# Interface mutations in a minibinder directed at NikR

The surface covered by the binder combined a group of helices with the face of a β-sheet, where aromatic and aliphatic side chains lay among polar and charged ones. It belonged to the nickel-responsive transcriptional regulator NikR of Methanobacterium spitsbergense, and the binder was a three-helix protein of 63 residues.

Target sequence: MSLPTKLLNKFDNMLGDRRYRSRSNGVQDAMKNYIEQYESINEIKGEEVGTIFILYDHHSRVLENIICIQNEYHMYINSVMHTHVTDNQSLEVIIVKGDIKYITNISDKLMGLNGVEEVKLTTILIDSK

Starting design: SEEEFLIVLAGLIELFEEGELELAFKAAKKIREIVKEEGDEDEVEFLDYFLEVIEEEIERRRQ

Co-folded model of the target and the binder:
Amino acid sequence: MSLPTKLLNKFDNMLGDRRYRSRSNGVQDAMKNYIEQYESINEIKGEEVGTIFILYDHHSRVLENIICIQNEYHMYINSVMHTHVTDNQSLEVIIVKGDIKYITNISDKLMGLNGVEEVKLTTILIDSK
Amino acid sequence: SEEEFLIVLAGLIELFEEGELELAFKAAKKIREIVKEEGDEDEVEFLDYFLEVIEEEIERRRQ
Repeated sequence: MSLPTKLLNKFDNMLGDRRYRSRSNGVQDAMKNYIEQYESINEIKGEEVGTIFILYDHHSRVLENIICIQNEYHMYINSVMHTHVTDNQSLEVIIVKGDIKYITNISDKLMGLNGVEEVKLTTILIDSK
Repeated sequence: SEEEFLIVLAGLIELFEEGELELAFKAAKKIREIVKEEGDEDEVEFLDYFLEVIEEEIERRRQ
């Protein structure tokens, strides 16, 4: 099941009864058009892709350890978004692609750090038949 | 990029489905701010709607 197909299924499940509201119809149509445009341009096969959400206390010294882990696994990291959420918390969103074994290792190592409040890894296997 | 947005959006929806509503809200809000500066109106619209759904679910759980 391709990424766009898996995303549409997740979106439909999230919407639930909201799918039948007129406001939801506009968003659903926009999402389908966005996905169809993506599918017409791109093909991606046999690869785990995912996102790691990291919430951490930026007043602790944990950021240096987060960066070390990112450098160690740089070949599996496609992009990193960093932002302050509150006066005390920062969020990183890391897009990962590759072998699920190493992607899981990144998440596990981040969870073990003192100063990391939450780590959530989401993954989708992309397979075009 | 479009692929990166789709991957992140799938991640946000999974956070919602797992009940991580506060993390999903914080992440979606900040991602929306970044996407808005990049100028993609469709992505902002998706995130605005997603934020509404999260807020509705948070409020539902308080009742």

All structures were predicted by computation, and every outcome was calculated from the modelled interface rather than measured. Each candidate was made by mutating the current lead, initially the starting design, and was compared with it. Mutated positions always refer to the binder.

1. The first candidate changed glutamate 2 to aspartate, leucine 23 to tyrosine, lysine 26 to glutamate and phenylalanine 50 to leucine. On the target, Tyr34 had touched position 2, Lys120 position 23, Val85 and Gln89 position 26, and Met14 position 50. The candidate was predicted to bind more weakly and was discarded. Asp2 and Tyr23 hydrogen-bonded to target Tyr34 and the Phe53 backbone, respectively, but Glu26 lost its partners, which may have outweighed those gains.

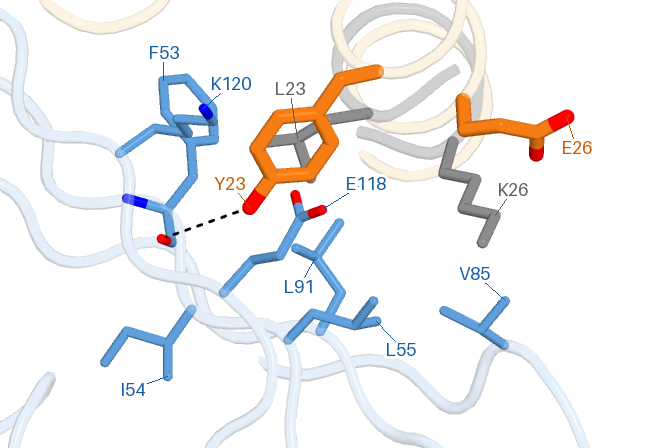
Leucine 23 to tyrosine and lysine 26 to glutamate near target Phe53, Val85 and Lys120, with old side chains gray, new ones orange and target residues blue. Each close-up shows one of several predicted models, with close polar atoms joined by dashes; some don't hold up in repeat predictions, and the text doesn't count them.

2. Valine 8 to serine, glutamate 14 to glutamine and glutamate 17 to phenylalanine altered helix 1. Val8 had rested on target Ile95, Glu14 had formed a salt bridge with target Lys10, and Glu17 had only grazed the surface. The set was computed to be strongly unfavorable, with no reliable binding arrangement. A small polar serine may have been a poor partner for the hydrophobic sheet.

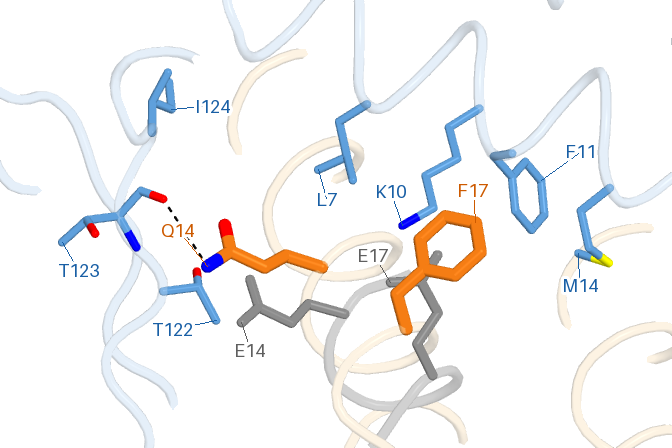
Glutamate 17 to phenylalanine and glutamate 14 to glutamine near target Lys10, Met14 and Thr122.

3. This candidate combined leucine 12 to alanine, glutamate 17 to leucine, leucine 23 to tryptophan and valine 53 to alanine. Leu12, Leu23 and Val53 had met target Phe53, Lys120 and Arg18, respectively. The modelled interface deteriorated sharply, and the binder could not be placed with confidence. Packing lost to the alanines and the bulk of tryptophan were both plausible causes.

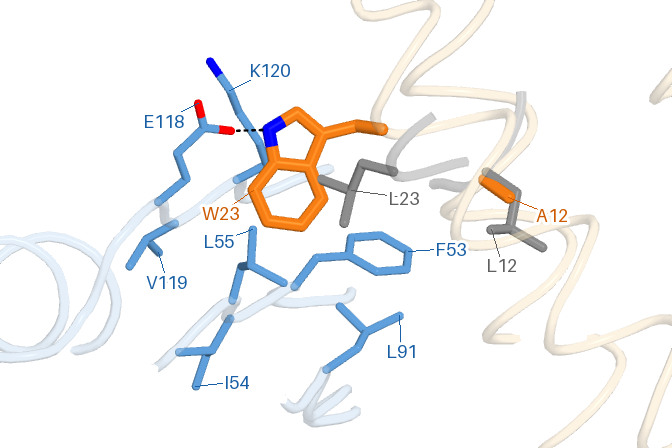
Leucine 23 to tryptophan and leucine 12 to alanine beside target Phe53, Leu55 and Lys120.

4. Isoleucine 7 to valine accompanied leucine 23 to tyrosine and tyrosine 49 to histidine. Ile7 had lain against target Val49, Gly50 and Ile95, and Tyr49 against target Leu15, Ser24 and Val27. Much weaker binding was predicted. Shortening Ile7 may have loosened its fit on the sheet, although no dependable structure was available to show this.

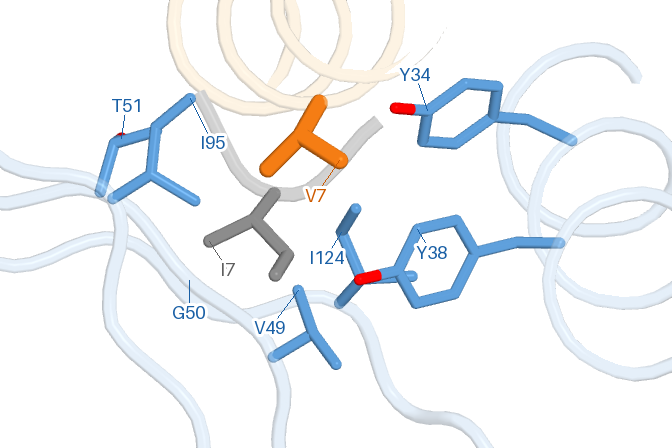
Isoleucine 7 to valine among target Val49, Gly50, Thr51 and Ile95.

5. Alanine 10 to arginine, leucine 12 to valine and phenylalanine 50 to histidine replaced residues touching target Ile124, Phe53 and Met14, respectively. The mutations were predicted to destabilize the complex. Arg10 reached target Leu125 and His50 met target Phe11, but the binder shifted and its Glu2 and Phe5 left target Tyr34. Accommodating the long arginine may have contributed to this displacement.

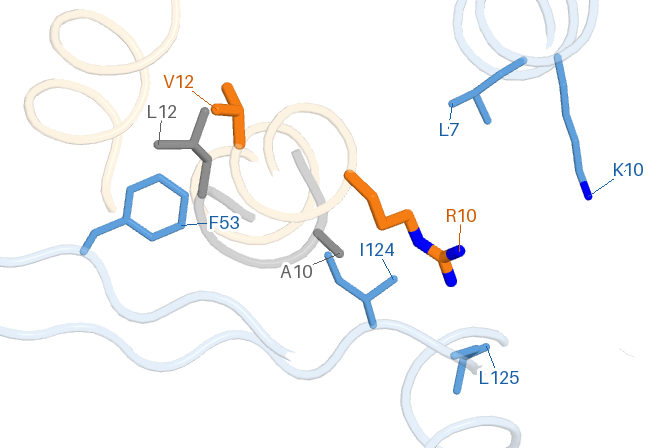
Alanine 10 to arginine and leucine 12 to valine near target Phe53, Ile124 and Leu125.

6. Next came glutamate 4 to aspartate, valine 8 to isoleucine and lysine 26 to glycine. Glu4 and Lys26 had hydrogen-bonded to target Ser79 and Gln89, respectively, and Val8 had touched target Ile95. The combination was computed to be unfavorable, so the starting design remained the current lead. Ile8 additionally reached target Met81, but Asp4 was apparently too short to bond with target Ser79. Gly26 made no lasting contact, and glycine also tends to weaken helices.

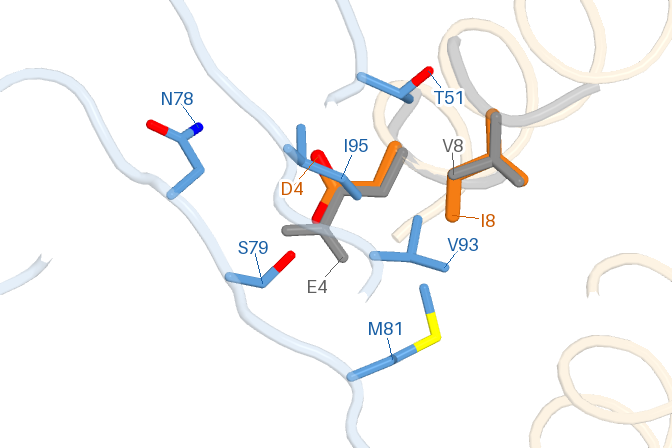
Valine 8 to isoleucine and glutamate 4 to aspartate beside target Ser79, Met81 and Ile95.

7. Glutamate 14 to isoleucine, phenylalanine 16 to valine and leucine 23 to phenylalanine were introduced together. Glu14 had engaged target Lys10 and Thr122, while Phe16 and Leu23 had touched target Met14 and Lys120, respectively. This candidate was predicted to bind more tightly and became the current lead. Ile14 met target Gln28, Thr122 and Ile124, Phe23 spread across target Phe53, Leu55, Glu118 and Lys120, and Val16 left the interface. Broader nonpolar coverage of the sheet probably outweighed the lost salt bridge, though no mutation could be credited individually.

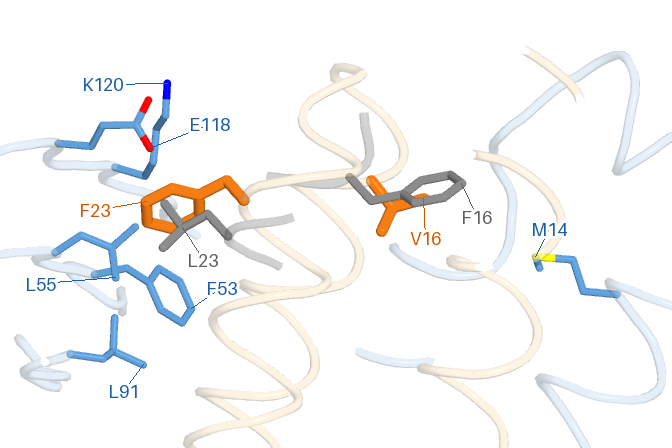
Leucine 23 to phenylalanine and phenylalanine 16 to valine near target Met14, Phe53, Leu55 and Lys120.

8. The mutations here were glutamate 3 to tyrosine, leucine 6 to aspartate, alanine 10 to glutamate and isoleucine 34 to valine. In the current lead, Glu3 had paired with target Ser40 and Lys97, and Leu6 had lain among target Leu3, Leu7, Met31 and Tyr38. Ala10 had touched target Met31, and Ile34 target Met81 and Thr83. The modelled interface improved, and all four mutations were carried forward. Tyr3 rested against target Tyr38, Asp6 hydrogen-bonded to target Tyr34, Glu10 extended to target Ile124, and Val34 retained target Thr83. Aromatic and polar pairing with the target's tyrosines may have compensated for the leucine's lost packing.

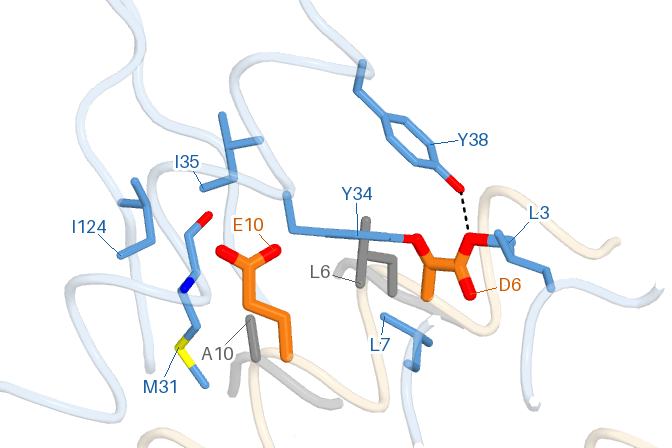
Leucine 6 to aspartate and alanine 10 to glutamate near target Met31, Tyr34, Tyr38 and Ile124.

9. Phenylalanine 23 to glutamate was combined with aspartate 40 to phenylalanine, glutamate 43 to histidine and arginine 61 to lysine. Only Phe23, on the patch around target Phe53, had made persistent contact. The set was predicted to destabilize the complex severely, leaving its geometry uncertain. The likeliest explanation was the exchange of an aromatic ring for a carboxylate beside hydrophobic residues and the target's acidic Glu118.

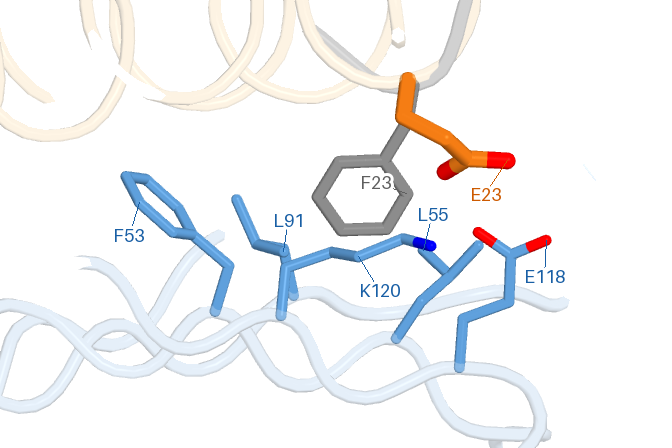
Phenylalanine 23 to glutamate, superimposed on the earlier design's pose, near target Phe53, Leu55 and Glu118.

10. Lysine 30 to alanine, phenylalanine 46 to lysine and tyrosine 49 to lysine followed. Lys30 had packed along the sheet and hydrogen-bonded to target Thr86 and Gln89. Both aromatic residues had covered target Leu8 and Phe11. Predicted binding was essentially unchanged, and the current lead was kept. Ala30 only skimmed the surface and neither new lysine engaged it, while the binder shifted so that Lys26 and Val34 met target Val85 and Met81. The lost contacts thus appeared to be replaceable.

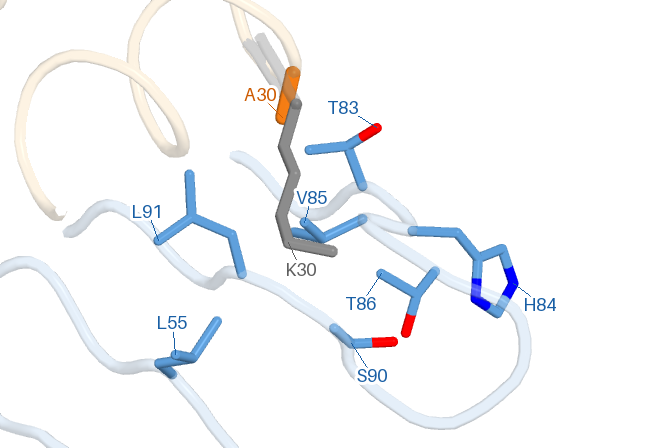
Lysine 30 to alanine near target Thr83, Thr86 and Leu91.

11. Phenylalanine 5 to leucine, glutamate 33 to asparagine, aspartate 40 to serine and arginine 60 to alanine all affected residues without consistent target partners. The set was computed to be about neutral and was not adopted. Leu5 and Asn33 brushed target Met81 and Thr86, and a shift gave Glu10 a salt bridge to target Lys10. These positions probably contributed little to the interface.

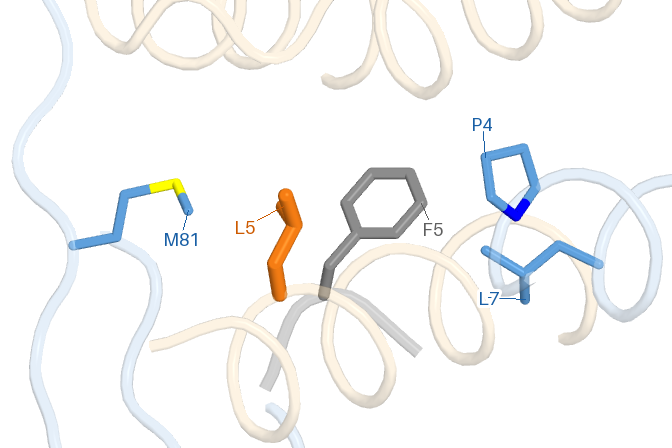
Phenylalanine 5 to leucine with target Pro4, Leu7 and Met81.

12. This candidate carried glutamate 10 to arginine, phenylalanine 23 to tyrosine, glutamate 37 to arginine and glutamate 57 to aspartate. Glu10 had touched target Met31 and Ile124, Phe23 had occupied its patch on the sheet, and Glu37 had hydrogen-bonded to target His84. Glu57 had no regular partner. The candidate was predicted to bind far more weakly and lacked a credible docked structure. The charge reversals or the added hydroxyl could have been responsible, since Arg10 and Tyr23 had each appeared in unfavorable candidates before.

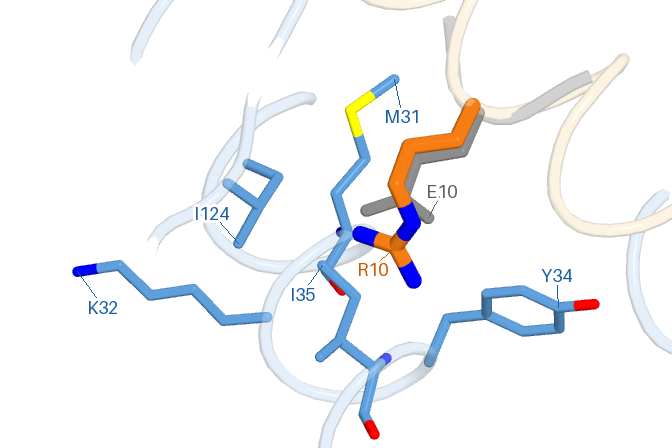
Glutamate 10 to arginine, superimposed on the earlier design's pose, near target Met31, Lys32 and Ile124.

13. Phenylalanine 23 to methionine, phenylalanine 46 to leucine and tyrosine 49 to alanine removed the ring facing target Phe53 and those facing target Leu8 and Phe11. The modelled interface deteriorated greatly, and the binder's position became uncertain. Because positions 46 and 49 had tolerated lysine in candidate 10, suspicion fell mainly on Met23, whose flexible chain lacks a flat aromatic face.

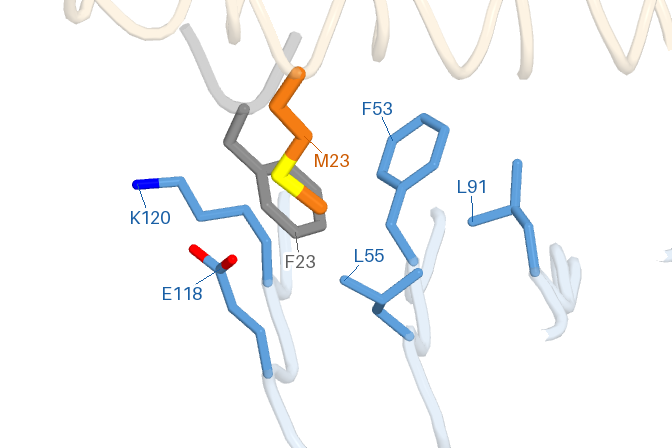
Phenylalanine 23 to methionine beside target Phe53, Leu55 and Lys120.

14. Leucine 12 to phenylalanine, phenylalanine 23 to tryptophan and valine 34 to alanine enlarged residues touching target Phe53 and trimmed the one on target Thr83. The result was computed to be highly unfavorable. No trustworthy complex emerged, so crowding around target Phe53 remained a conjecture.

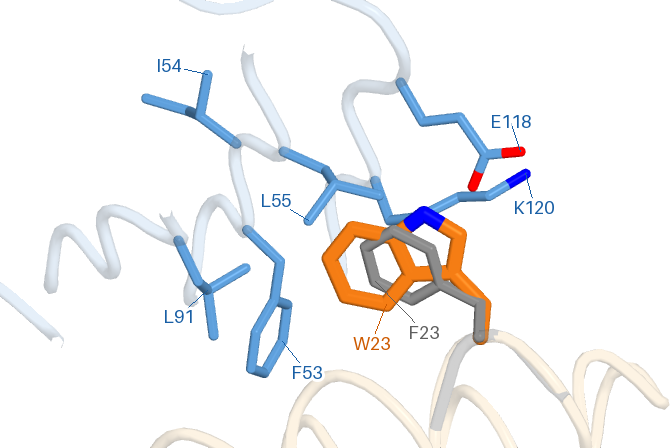
Phenylalanine 23 to tryptophan, superimposed on the earlier design's pose, near target Phe53, Leu55 and Leu91.

15. Aspartate 6 to glutamate was joined by leucine 15 to glutamate and aspartate 40 to alanine. Asp6 had bonded to target Tyr34, Leu15 had lain against target Phe53, Lys120 and Thr122, and Asp40 had been free. The mutations were predicted to destabilize the complex markedly. The binder moved, Glu6 met target Leu15, and Glu15 kept only target Lys120. Placing a charge where leucine had covered the sheet was probably costly.

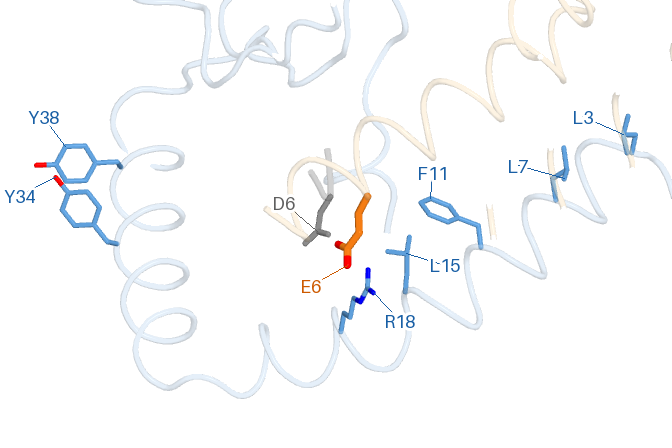
Aspartate 6 to glutamate with target Leu7, Leu15 and Tyr34.

16. Aspartate 6 to glutamate recurred with glutamate 17 to methionine and glutamate 38 to glutamine. Asp6 and Glu17 had contacted target Tyr34 and Ser24, respectively, whereas Glu38 had no stable partner. Weaker binding was predicted. Met17 reached target Met14 and Met31, but Glu6 lay against target Leu3 without the hydrogen bond. Its loss in both Glu6 candidates suggested that the shorter aspartate positioned its carboxylate better.

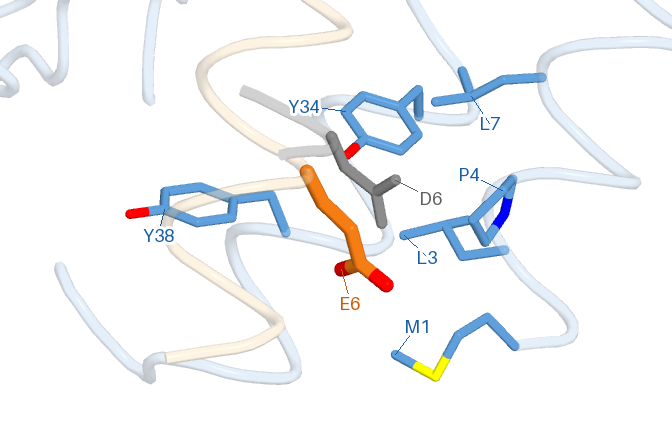
Aspartate 6 to glutamate near target Leu3, Tyr34 and Tyr38.

17. Phenylalanine 5 to leucine, aspartate 6 to tryptophan, glutamate 17 to tryptophan and phenylalanine 46 to tyrosine were made together. Phe5 had been unengaged, Asp6 and Glu17 had met target Tyr34 and Ser24, and Phe46 had covered target Leu8 and Phe11. The modelled interface deteriorated. Trp6 touched target Leu3 and Leu7, Trp17 reached target Met14, Gln28 and Met31, and Tyr46 kept only target Leu8. The added hydrophobic surface apparently did not offset the loss of hydrogen bonds to target Tyr34 and Thr86.

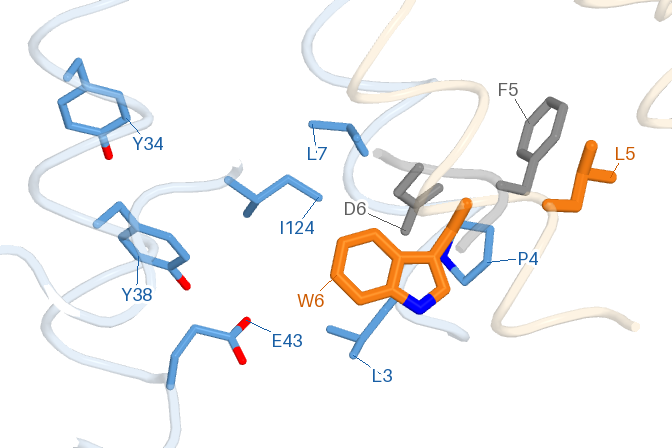
Aspartate 6 to tryptophan and phenylalanine 5 to leucine near target Leu3, Leu7 and Tyr34.

18. Valine 8 to isoleucine accompanied glutamate 17 to tyrosine, lysine 30 to alanine and glutamate 43 to tyrosine. Val8 had touched target Val93 and Ile95, Glu17 target Ser24, and Lys30 the region around target Thr86, while Glu43 had been free. Computed binding stayed about level, and the current lead stood. Ile8, Tyr17 and Tyr43 gained target Met81, Met14 and Pro4, respectively, perhaps balancing what was lost with the lysine.

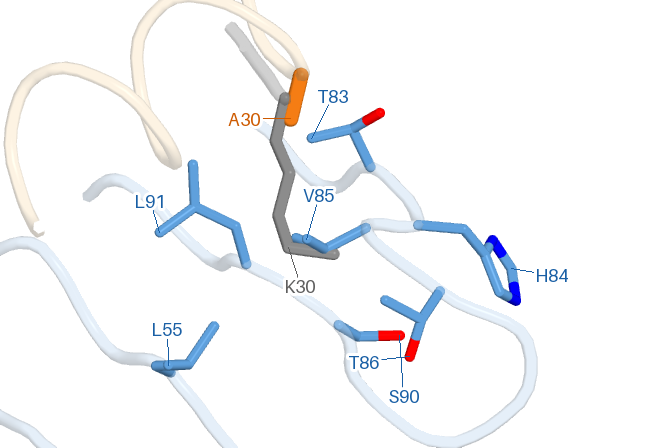
Lysine 30 to alanine beside target Thr83, His84, Val85 and Leu91.

The best design overall was candidate 8, which was predicted to bind far more tightly than the starting design. It combined Ile14, Val16 and Phe23 from candidate 7 with Tyr3, Asp6, Glu10 and Val34.

Final design: SEYEFDIVLEGLIILVEEGELEFAFKAAKKIREVVKEEGDEDEVEFLDYFLEVIEEEIERRRQ

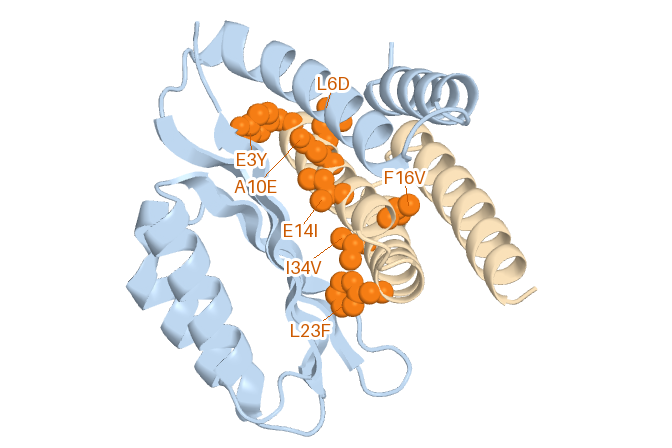
The final complex, with the target pale blue, the binder pale orange and side chains differing from the start shown as orange spheres.

Because mutations were always made in groups, preferences at single positions remained inferences. The predictions chiefly favored hydrophobic coverage of the NikR sheet. Binder Phe23, Leu12 and Leu15 surrounded target Phe53, and binder Ile14 covered target Thr122 and Ile124. The binder's branched aliphatic Ile7, Val8 and Ile31 extended this surface over target Val49, Met81, Leu91, Val93 and Ile95. At the margins, the favored design placed its aromatic Tyr3 against target Tyr38 and used acidic side chains of suitable reach: Glu4 for target Ser79, Asp6 for target Tyr34 and Glu20 for target Lys120. Binder positions 30, 46 and 49 were more tolerant than their contacts suggested.

The predictions disfavored candidates that put a charge at binder position 15 or 23, resized Leu12, shortened Glu4 or Ile7, made position 8 polar, enlarged Asp6 to glutamate or tryptophan, or introduced arginine at position 10. The most consistent preference was for phenylalanine at position 23, where every candidate bearing tyrosine, tryptophan, methionine or glutamate was predicted to bind more weakly than its parent.